User: A glutamate on one of the target's helices sits ringed by aromatic side chains from a nanobody. The target is an archaeal peptidase A2 domain-containing protein, possibly just one domain of it.

Target sequence: MSFDYEEIAGNFYPIIPIELKAKGKRFLTRAYVDSGANFSIFNAEIADYLGLDYRKRDKIYPSGVGGHICAYINEIFISIHDVEIHCKVLFSDEFMVKFNLLGRAGIFDRFRVCFDDPEKKLYLYEKV

Starting nanobody: EVQLVESGGGLVQAGGSLRLSCVASGITLGEYGNAWYRQPPGNERDWVATIRGSDTNYADSVKGRFTVSRDNAKNTLYLQMNSLEPEDTATYYCWDFQEQIWGQGTLVTVSS

Modelled complex:
Amino acid sequence: MSFDYEEIAGNFYPIIPIELKAKGKRFLTRAYVDSGANFSIFNAEIADYLGLDYRKRDKIYPSGVGGHICAYINEIFISIHDVEIHCKVLFSDEFMVKFNLLGRAGIFDRFRVCFDDPEKKLYLYEKV
Amino acid sequence: EVQLVESGGGLVQAGGSLRLSCVASGITLGEYGNAWYRQPPGNERDWVATIRGSDTNYADSVKGRFTVSRDNAKNTLYLQMNSLEPEDTATYYCWDFQEQIWGQGTLVTVSS
């Protein structure tokens, strides 16, 4: 499957639509596909919408540009196009970046991820 | 610039009603959903209500008393608060899921 990059202020980024699913609810959002992130990470407000008591789960302190934040590991479903994946994700109320992140855990295990910057396209090939 | 501005807060007696407004500029509300949060004095922000399309959800503590709505023509999110209690005293904030931003807040004080 393929996705066009999103144009923001004249630049193109591998930001794709995804749907988070938990507790019989679904939430459509956008996520930056980030091979440098071990886990997908989302704002805690999305967990509130899904009805998740996200703070009852294990804490971790992921590091990255801008330092460390406190986050909580939760298991949810992520849908990308028509592919549903049960994976571990992070929710954090300290997550201050503009975009949610789609990380490696569960995702890069399922897909060969290809960034085609000349075409401004992201390709996902399901691993057979 | 994307901006959310809350208004309608004030002092109200227990059992009273108040309607809060959140006016958005630089963005059209509703595509990814919106929420109300509140921060009681000296405490963390707590979720109050979310609206996304026609789907509305409420925290247990406000269910049946508060109603979230949106007027697309006015690009405005509302929170109707009825049967107010002293524990509803807080600064109320508007949140946008698309831009992932907060408003400045509006103070609600409920006296007994």

How do the two meet?

Reply: That glutamate is target E45, and the rings are binder Y37, W95, F97 and W102. Binder F97, in CDR3, also touches target F27 and I46. CDR1 and CDR2 meet the target strand around F27 to R30, while binder E99 and Q100 reach the target loop around K98. Numbering is sequential along each chain and follows no antibody scheme. All structures and changes in binding here are computed predictions, with nothing measured in a lab.

User: What does the binder swap Q100T do?

Reply: The modelled interaction holds about level, so the starting design remains the incumbent, the best so far. Binder Q100 hydrogen-bonds to target N43 and N100 and to the backbone of V97 and K98. The shorter threonine keeps only the K98 bond, which suggests the others add little.

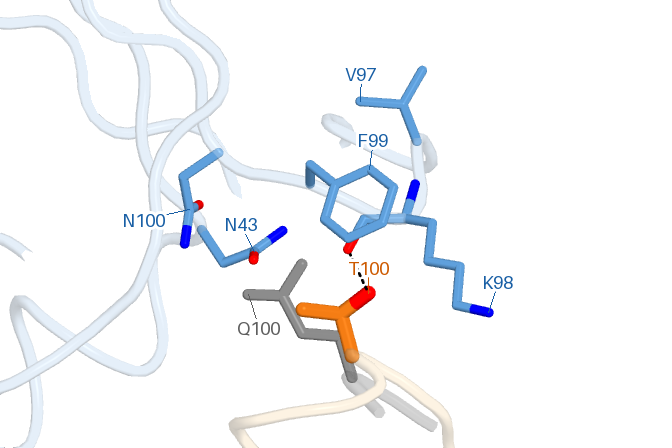
Q100T near target N43 and V97 to N100, with the old side chain gray, the new one orange and target residues blue. In every panel, a dashed line is a polar contact in that particular model; the text goes by what most predictions agree on, which may be fewer bonds.

User: And W95R together with F97R?

Reply: The modelled interaction gets weaker. Both binder rings rest on target E45, and with arginines there the nanobody has no reliable placement. Positive charge might seem to suit a glutamate, but ring packing probably matters more. Neither swap can be blamed alone.

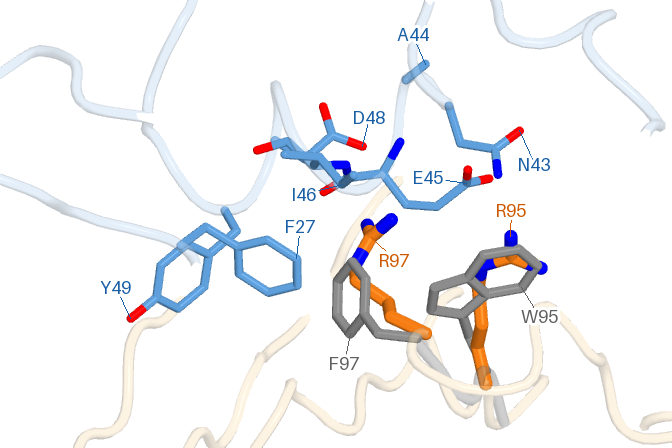
W95R and F97R laid onto the earlier pose, near target F27, E45 and I46.

User: How about E99T?

Reply: This variant weakens the modelled interaction. Binder E99 forms a salt bridge with target K98, and with threonine the docking becomes uncertain. A short, neutral side chain cannot supply that charge pairing, which may explain the loss.

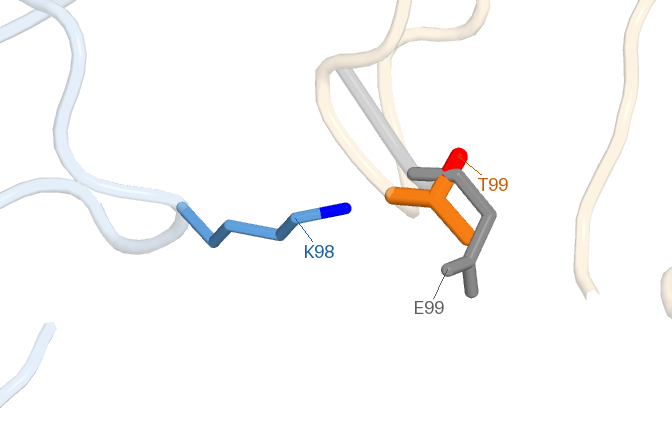
E99T beside target K98.

User: What happens with F97Y?

Reply: The modelled interaction gets stronger, and this variant becomes the incumbent. Tyrosine keeps the packing against target F27, E45 and I46 and adds a hydrogen bond to the E45 backbone. Elsewhere, binder Y32 gains contact with target L28 and binder Q98 with target R30, while binder R52 moves its hydrogen bond from the backbone of target L28 to that of R26. The gain may reflect this wider settling as well as the hydroxyl.

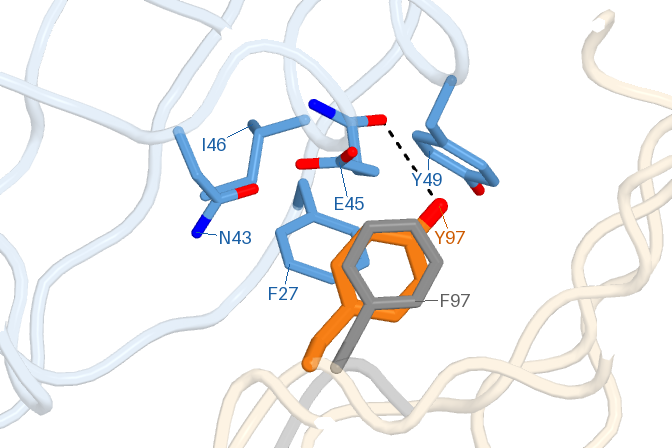
F97Y among target F27, E45, I46 and Y49.

User: What about Y97I?

Reply: Predicted binding gets much weaker. The tyrosine's contacts with target F27, E45 and I46 give way to a complex with no dependable arrangement. Isoleucine is hydrophobic, but its short, branched shape probably cannot cover the surface that a flat ring does.

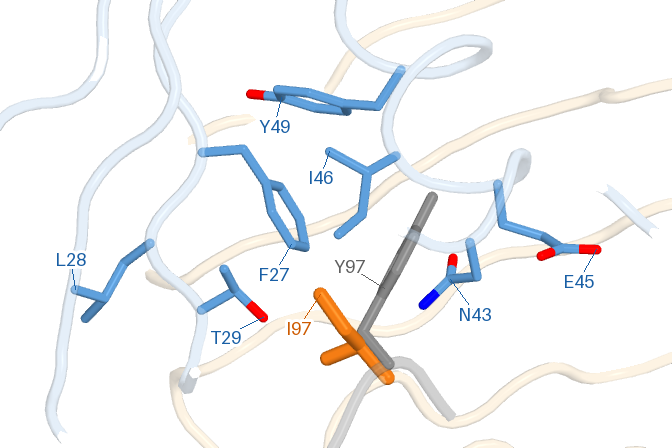
Y97I laid onto the earlier pose, near target F27, E45 and I46.

User: Suppose E31Y and N57W come together.

Reply: The modelled interaction is far weaker. In the incumbent, binder E31 only grazes target L28, while binder N57 lies against target Y49 and hydrogen-bonds to its backbone. The variant cannot be placed with confidence. Added bulk may crowd the interface, though which swap matters is unresolved.

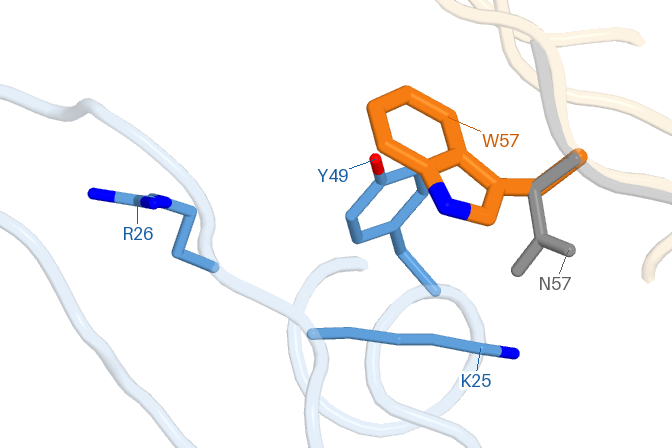
N57W laid onto the earlier pose, near target K25, R26 and Y49.

User: What does T50K do?

Reply: It makes the modelled interaction much weaker. Binder T50, in CDR2, sits against target Y49, and the lysine variant finds no clear docking. A long, charged side chain plausibly fits poorly where a compact one meets that ring.

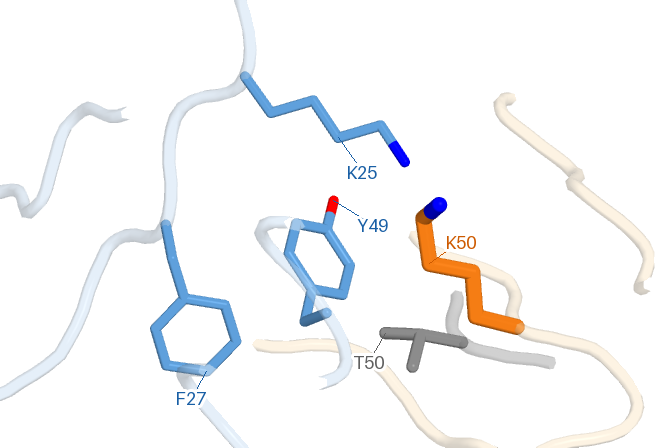
T50K near target K25, F27 and Y49.

User: And N57D with Q98G?

Reply: The pair strengthens the modelled interaction, so both join F97Y in the incumbent. Binder D57 trades the asparagine's contacts with target Y49 for a salt bridge to target K25. Binder G98 replaces side-chain packing on target R30 with a hydrogen bond from its own backbone. Charge pairing, a closer backbone approach or both could be responsible.

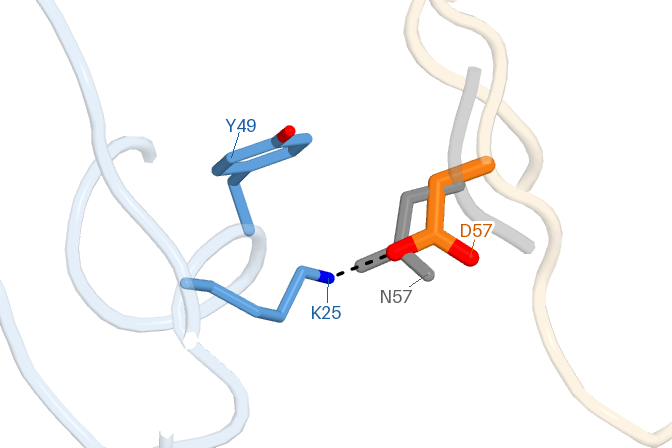
N57D beside target K25 and Y49.

User: What if Y97F now restores the phenylalanine?

Reply: The modelled interaction gets weaker. Both rings touch target F27, E45 and I46, and the tyrosine's earlier hydrogen bond no longer shows in this incumbent. The contacts therefore don't explain the preference for tyrosine.

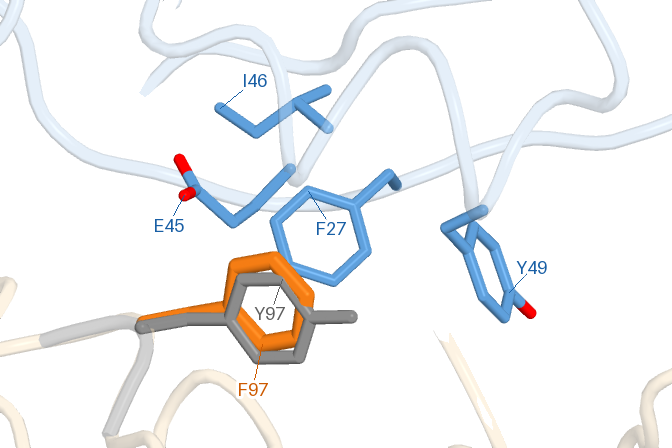
Y97F among target F27, E45, I46 and Y49.

User: How does D57I with Y97R fare?

Reply: Much weaker binding is predicted, and the arrangement is uncertain. Isoleucine cannot form the salt bridge to target K25, and arginine puts a charge where the binder's ring meets hydrophobic target F27 and I46. Either could be costly.

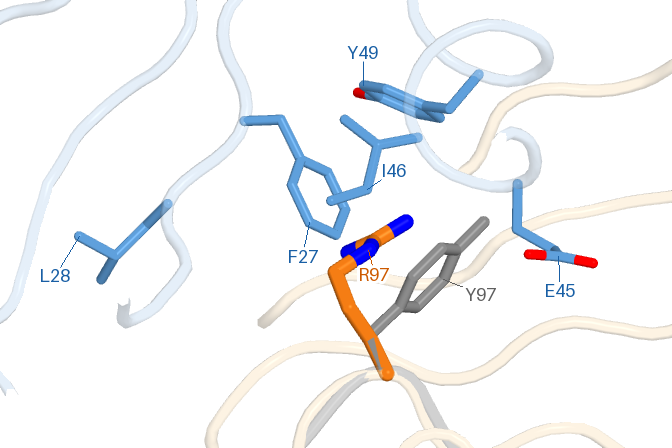
Y97R laid onto the earlier pose, near target F27, E45 and I46.

User: What about R52K with Y97D?

Reply: The modelled interaction weakens sharply. Binder R52 leans on target F27 and bonds to the R26 backbone, but the variant gives no trustworthy contacts for comparison. Aspartate at binder 97 removes the ring and brings negative charge near target E45, a plausible penalty, though the lysine's share is unknown.

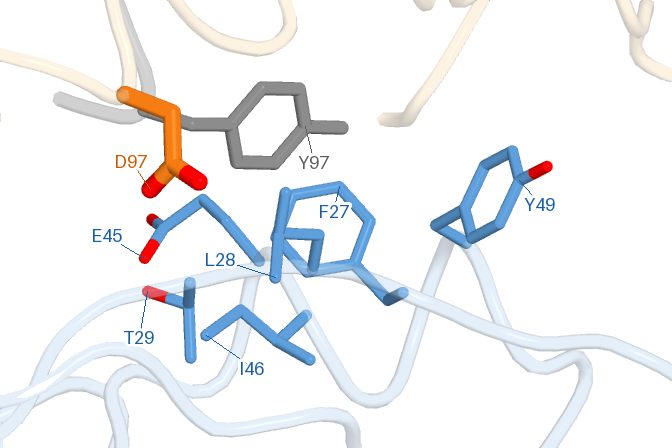
Y97D laid onto the earlier pose, near target F27, E45 and I46.

User: And D57E?

Reply: Predicted binding is essentially unchanged, and the incumbent keeps D57. Glutamate preserves the salt bridge with target K25 and adds contact with target Y49, to no clear benefit. An acid of either length seems to serve.

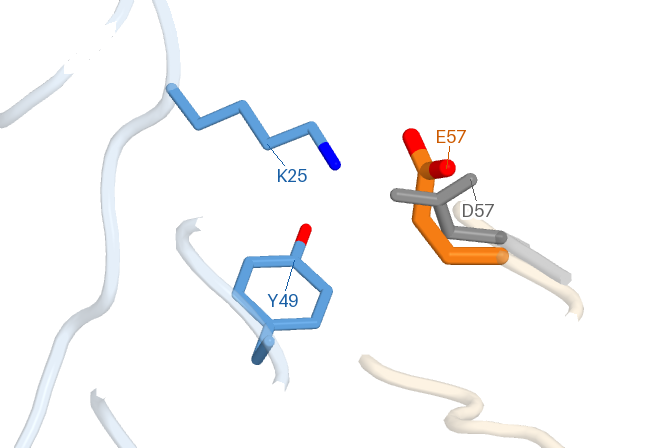
D57E beside target K25 and Y49.

User: What comes of Y97A?

Reply: A weaker modelled interaction. Alanine's methyl group is probably too small to replace the ring against target F27, E45 and I46, and the nanobody's position becomes doubtful.

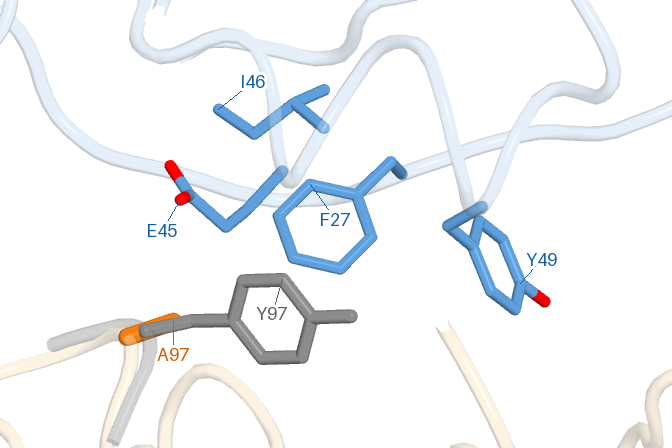
Y97A laid onto the earlier pose, near target F27, E45, I46 and Y49.

User: How about G98I?

Reply: The modelled interaction gets weaker. Isoleucine rests against target R30 in place of glycine's backbone hydrogen bond. Binder E99 also loses a salt bridge to target R30, binder Q100 its hydrogen bond to target N43, and binder W47 its packing on target D48. A branched side chain here may push CDR3 out of position.

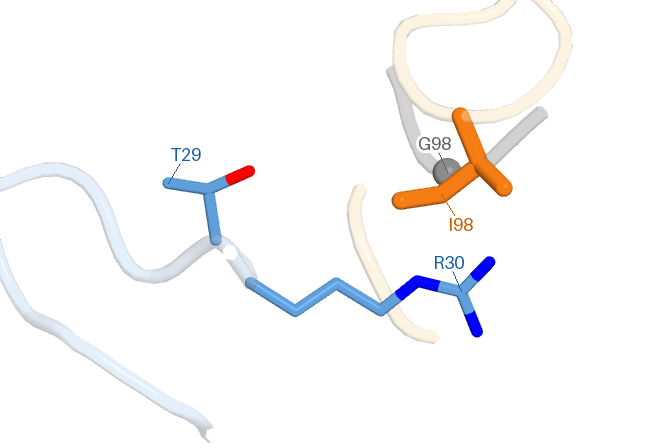
G98I beside target T29 and R30.

User: What does R52Q do?

Reply: The modelled interaction gets much stronger, making this the new incumbent. Binder R52 touches target F27 and bonds to the R26 backbone, whereas glutamine touches both F27 and L28 and bonds to the L28 backbone. Binder D57 also gains packing against target K25. A shorter, neutral amide may suit this strand better, and shedding a positive charge near K25 may help too.

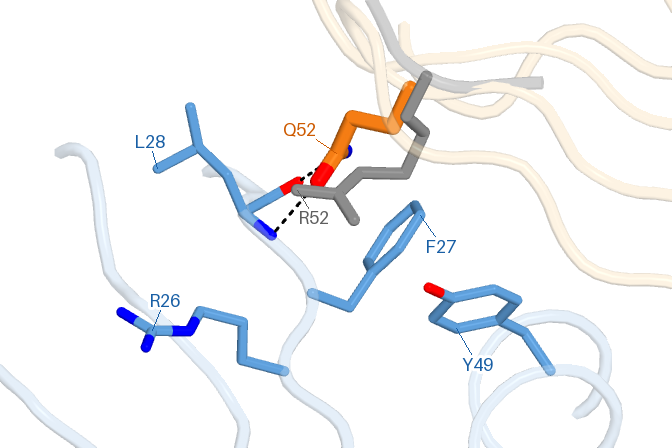
R52Q near target R26, F27, L28 and Y49.

User: And G30N with D57K?

Reply: The modelled interaction stays about the same, so neither swap is kept. Binder position 30, in CDR1, makes no lasting target contact with either side chain. Binder K57 still lies against target K25 and Y49 but lacks the salt bridge, and binder Q100 loses its packing on target N43. The contacts don't show why these losses are tolerated.

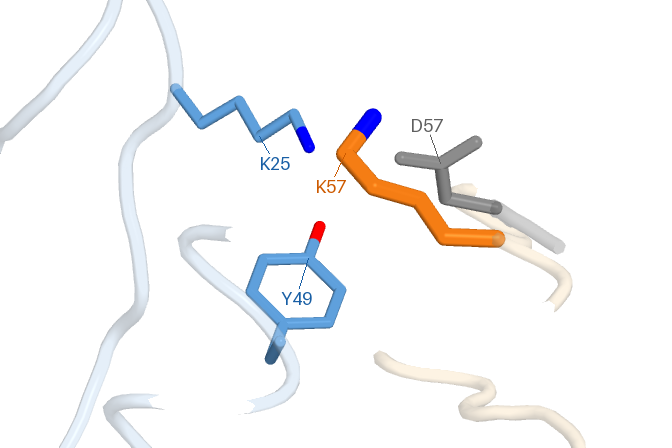
D57K beside target K25 and Y49.

User: What about W95K with Y97W?

Reply: The modelled interaction becomes far weaker. Binder K95 keeps contact with target E45 and adds a salt bridge to it. Binder W97 retains target F27 but leaves E45 and I46 for Y49, with its backbone bonding to T29. New contacts form with target P17, R26 and L28, while binder Y37 loses target D48 and binder E44 loses its salt bridge to target R55. Together the swaps seem to shift the nanobody at the expense of its framework contacts.

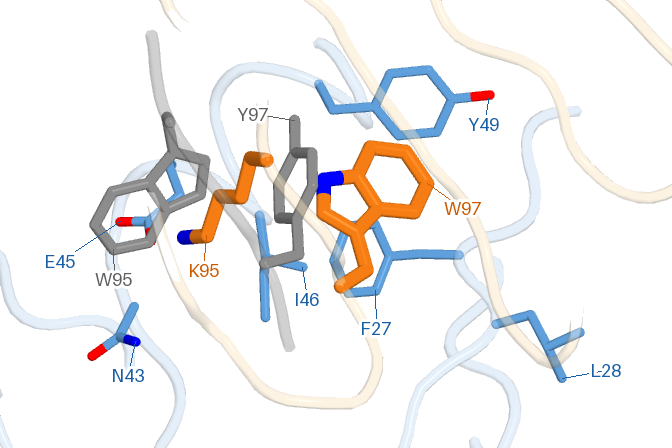
W95K and Y97W near target F27, E45, I46 and Y49.

User: What does D57K do by itself?

Reply: Alone, it weakens the modelled interaction. Packing against target K25 and Y49 persists, but the salt bridge goes and lysine now faces lysine. Charge is a plausible cause, yet the same swap is tolerated alongside G30N, so any penalty appears to depend on context.

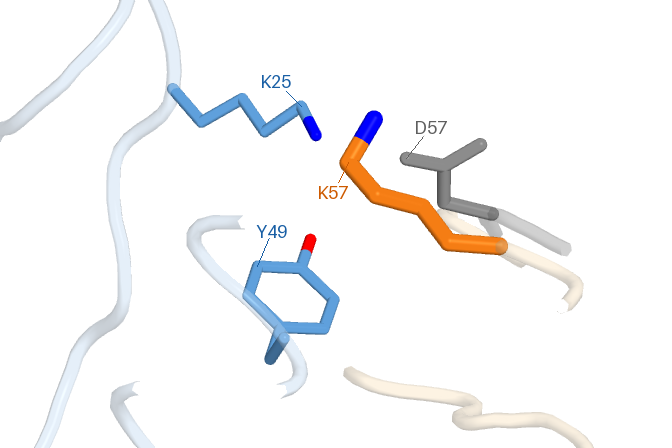
D57K with target K25 and Y49.

User: And W95K with E99W?

Reply: Predicted binding gets much weaker. The swaps remove the binder ring on target E45 and the acid that bridges target R30 and K98, and no convincing docking remains. Both losses may contribute.

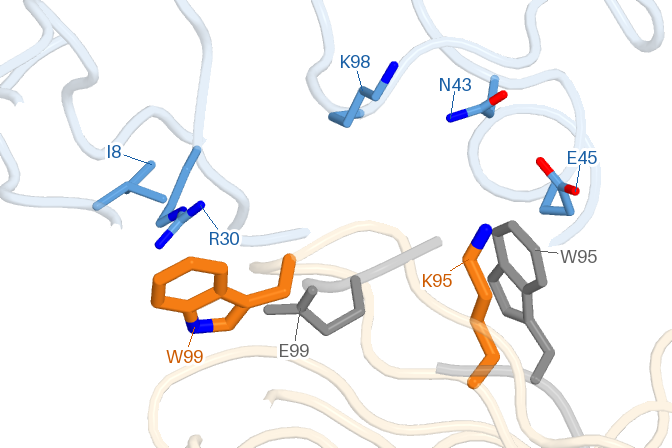
W95K and E99W near target R30, E45 and K98.

User: Which design comes out best overall?

Reply: The incumbent carrying R52Q, N57D, F97Y and Q98G. Its modelled interaction is much stronger than the starting design's, and its interface is predicted with confidence.

Final sequence: EVQLVESGGGLVQAGGSLRLSCVASGITLGEYGNAWYRQPPGNERDWVATIQGSDTDYADSVKGRFTVSRDNAKNTLYLQMNSLEPEDTATYYCWDYGEQIWGQGTLVTVSS

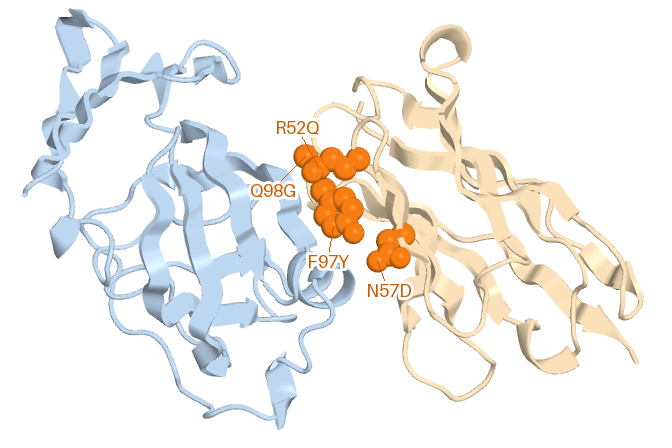
The whole final complex, with the target pale blue, the binder pale orange and side chains that differ from the start as orange spheres.

User: So what does this target want from a binder?

Reply: The predictions favor tyrosine at binder 97, lying against target F27, E45 and I46. Phenylalanine, isoleucine and alanine each do worse there. They strongly favor glutamine over arginine at binder 52, where it meets target F27 and L28.

Around that core, they favor acids facing the target's basic residues: binder E99 for target R30 and K98 and, less firmly, aspartate or glutamate at binder 57 for target K25. Glycine does better than isoleucine at binder 98, while binder 100 accepts glutamine or threonine.

The best design also keeps compact binder T50 on target Y49 and binder W95 on target E45, although W95 is only ever swapped in pairs. Binder Y32, Y37, E44, W47 and W102 complete the interface, but no variant tests them.

The predictions argue against lysine at binder 50, removing the acid at 99, and the pairs that put charges at 95 or 97 or large rings at 31 and 57. Even a new salt bridge to target E45 comes with far weaker modelled binding in a variant that disturbs the packing around it.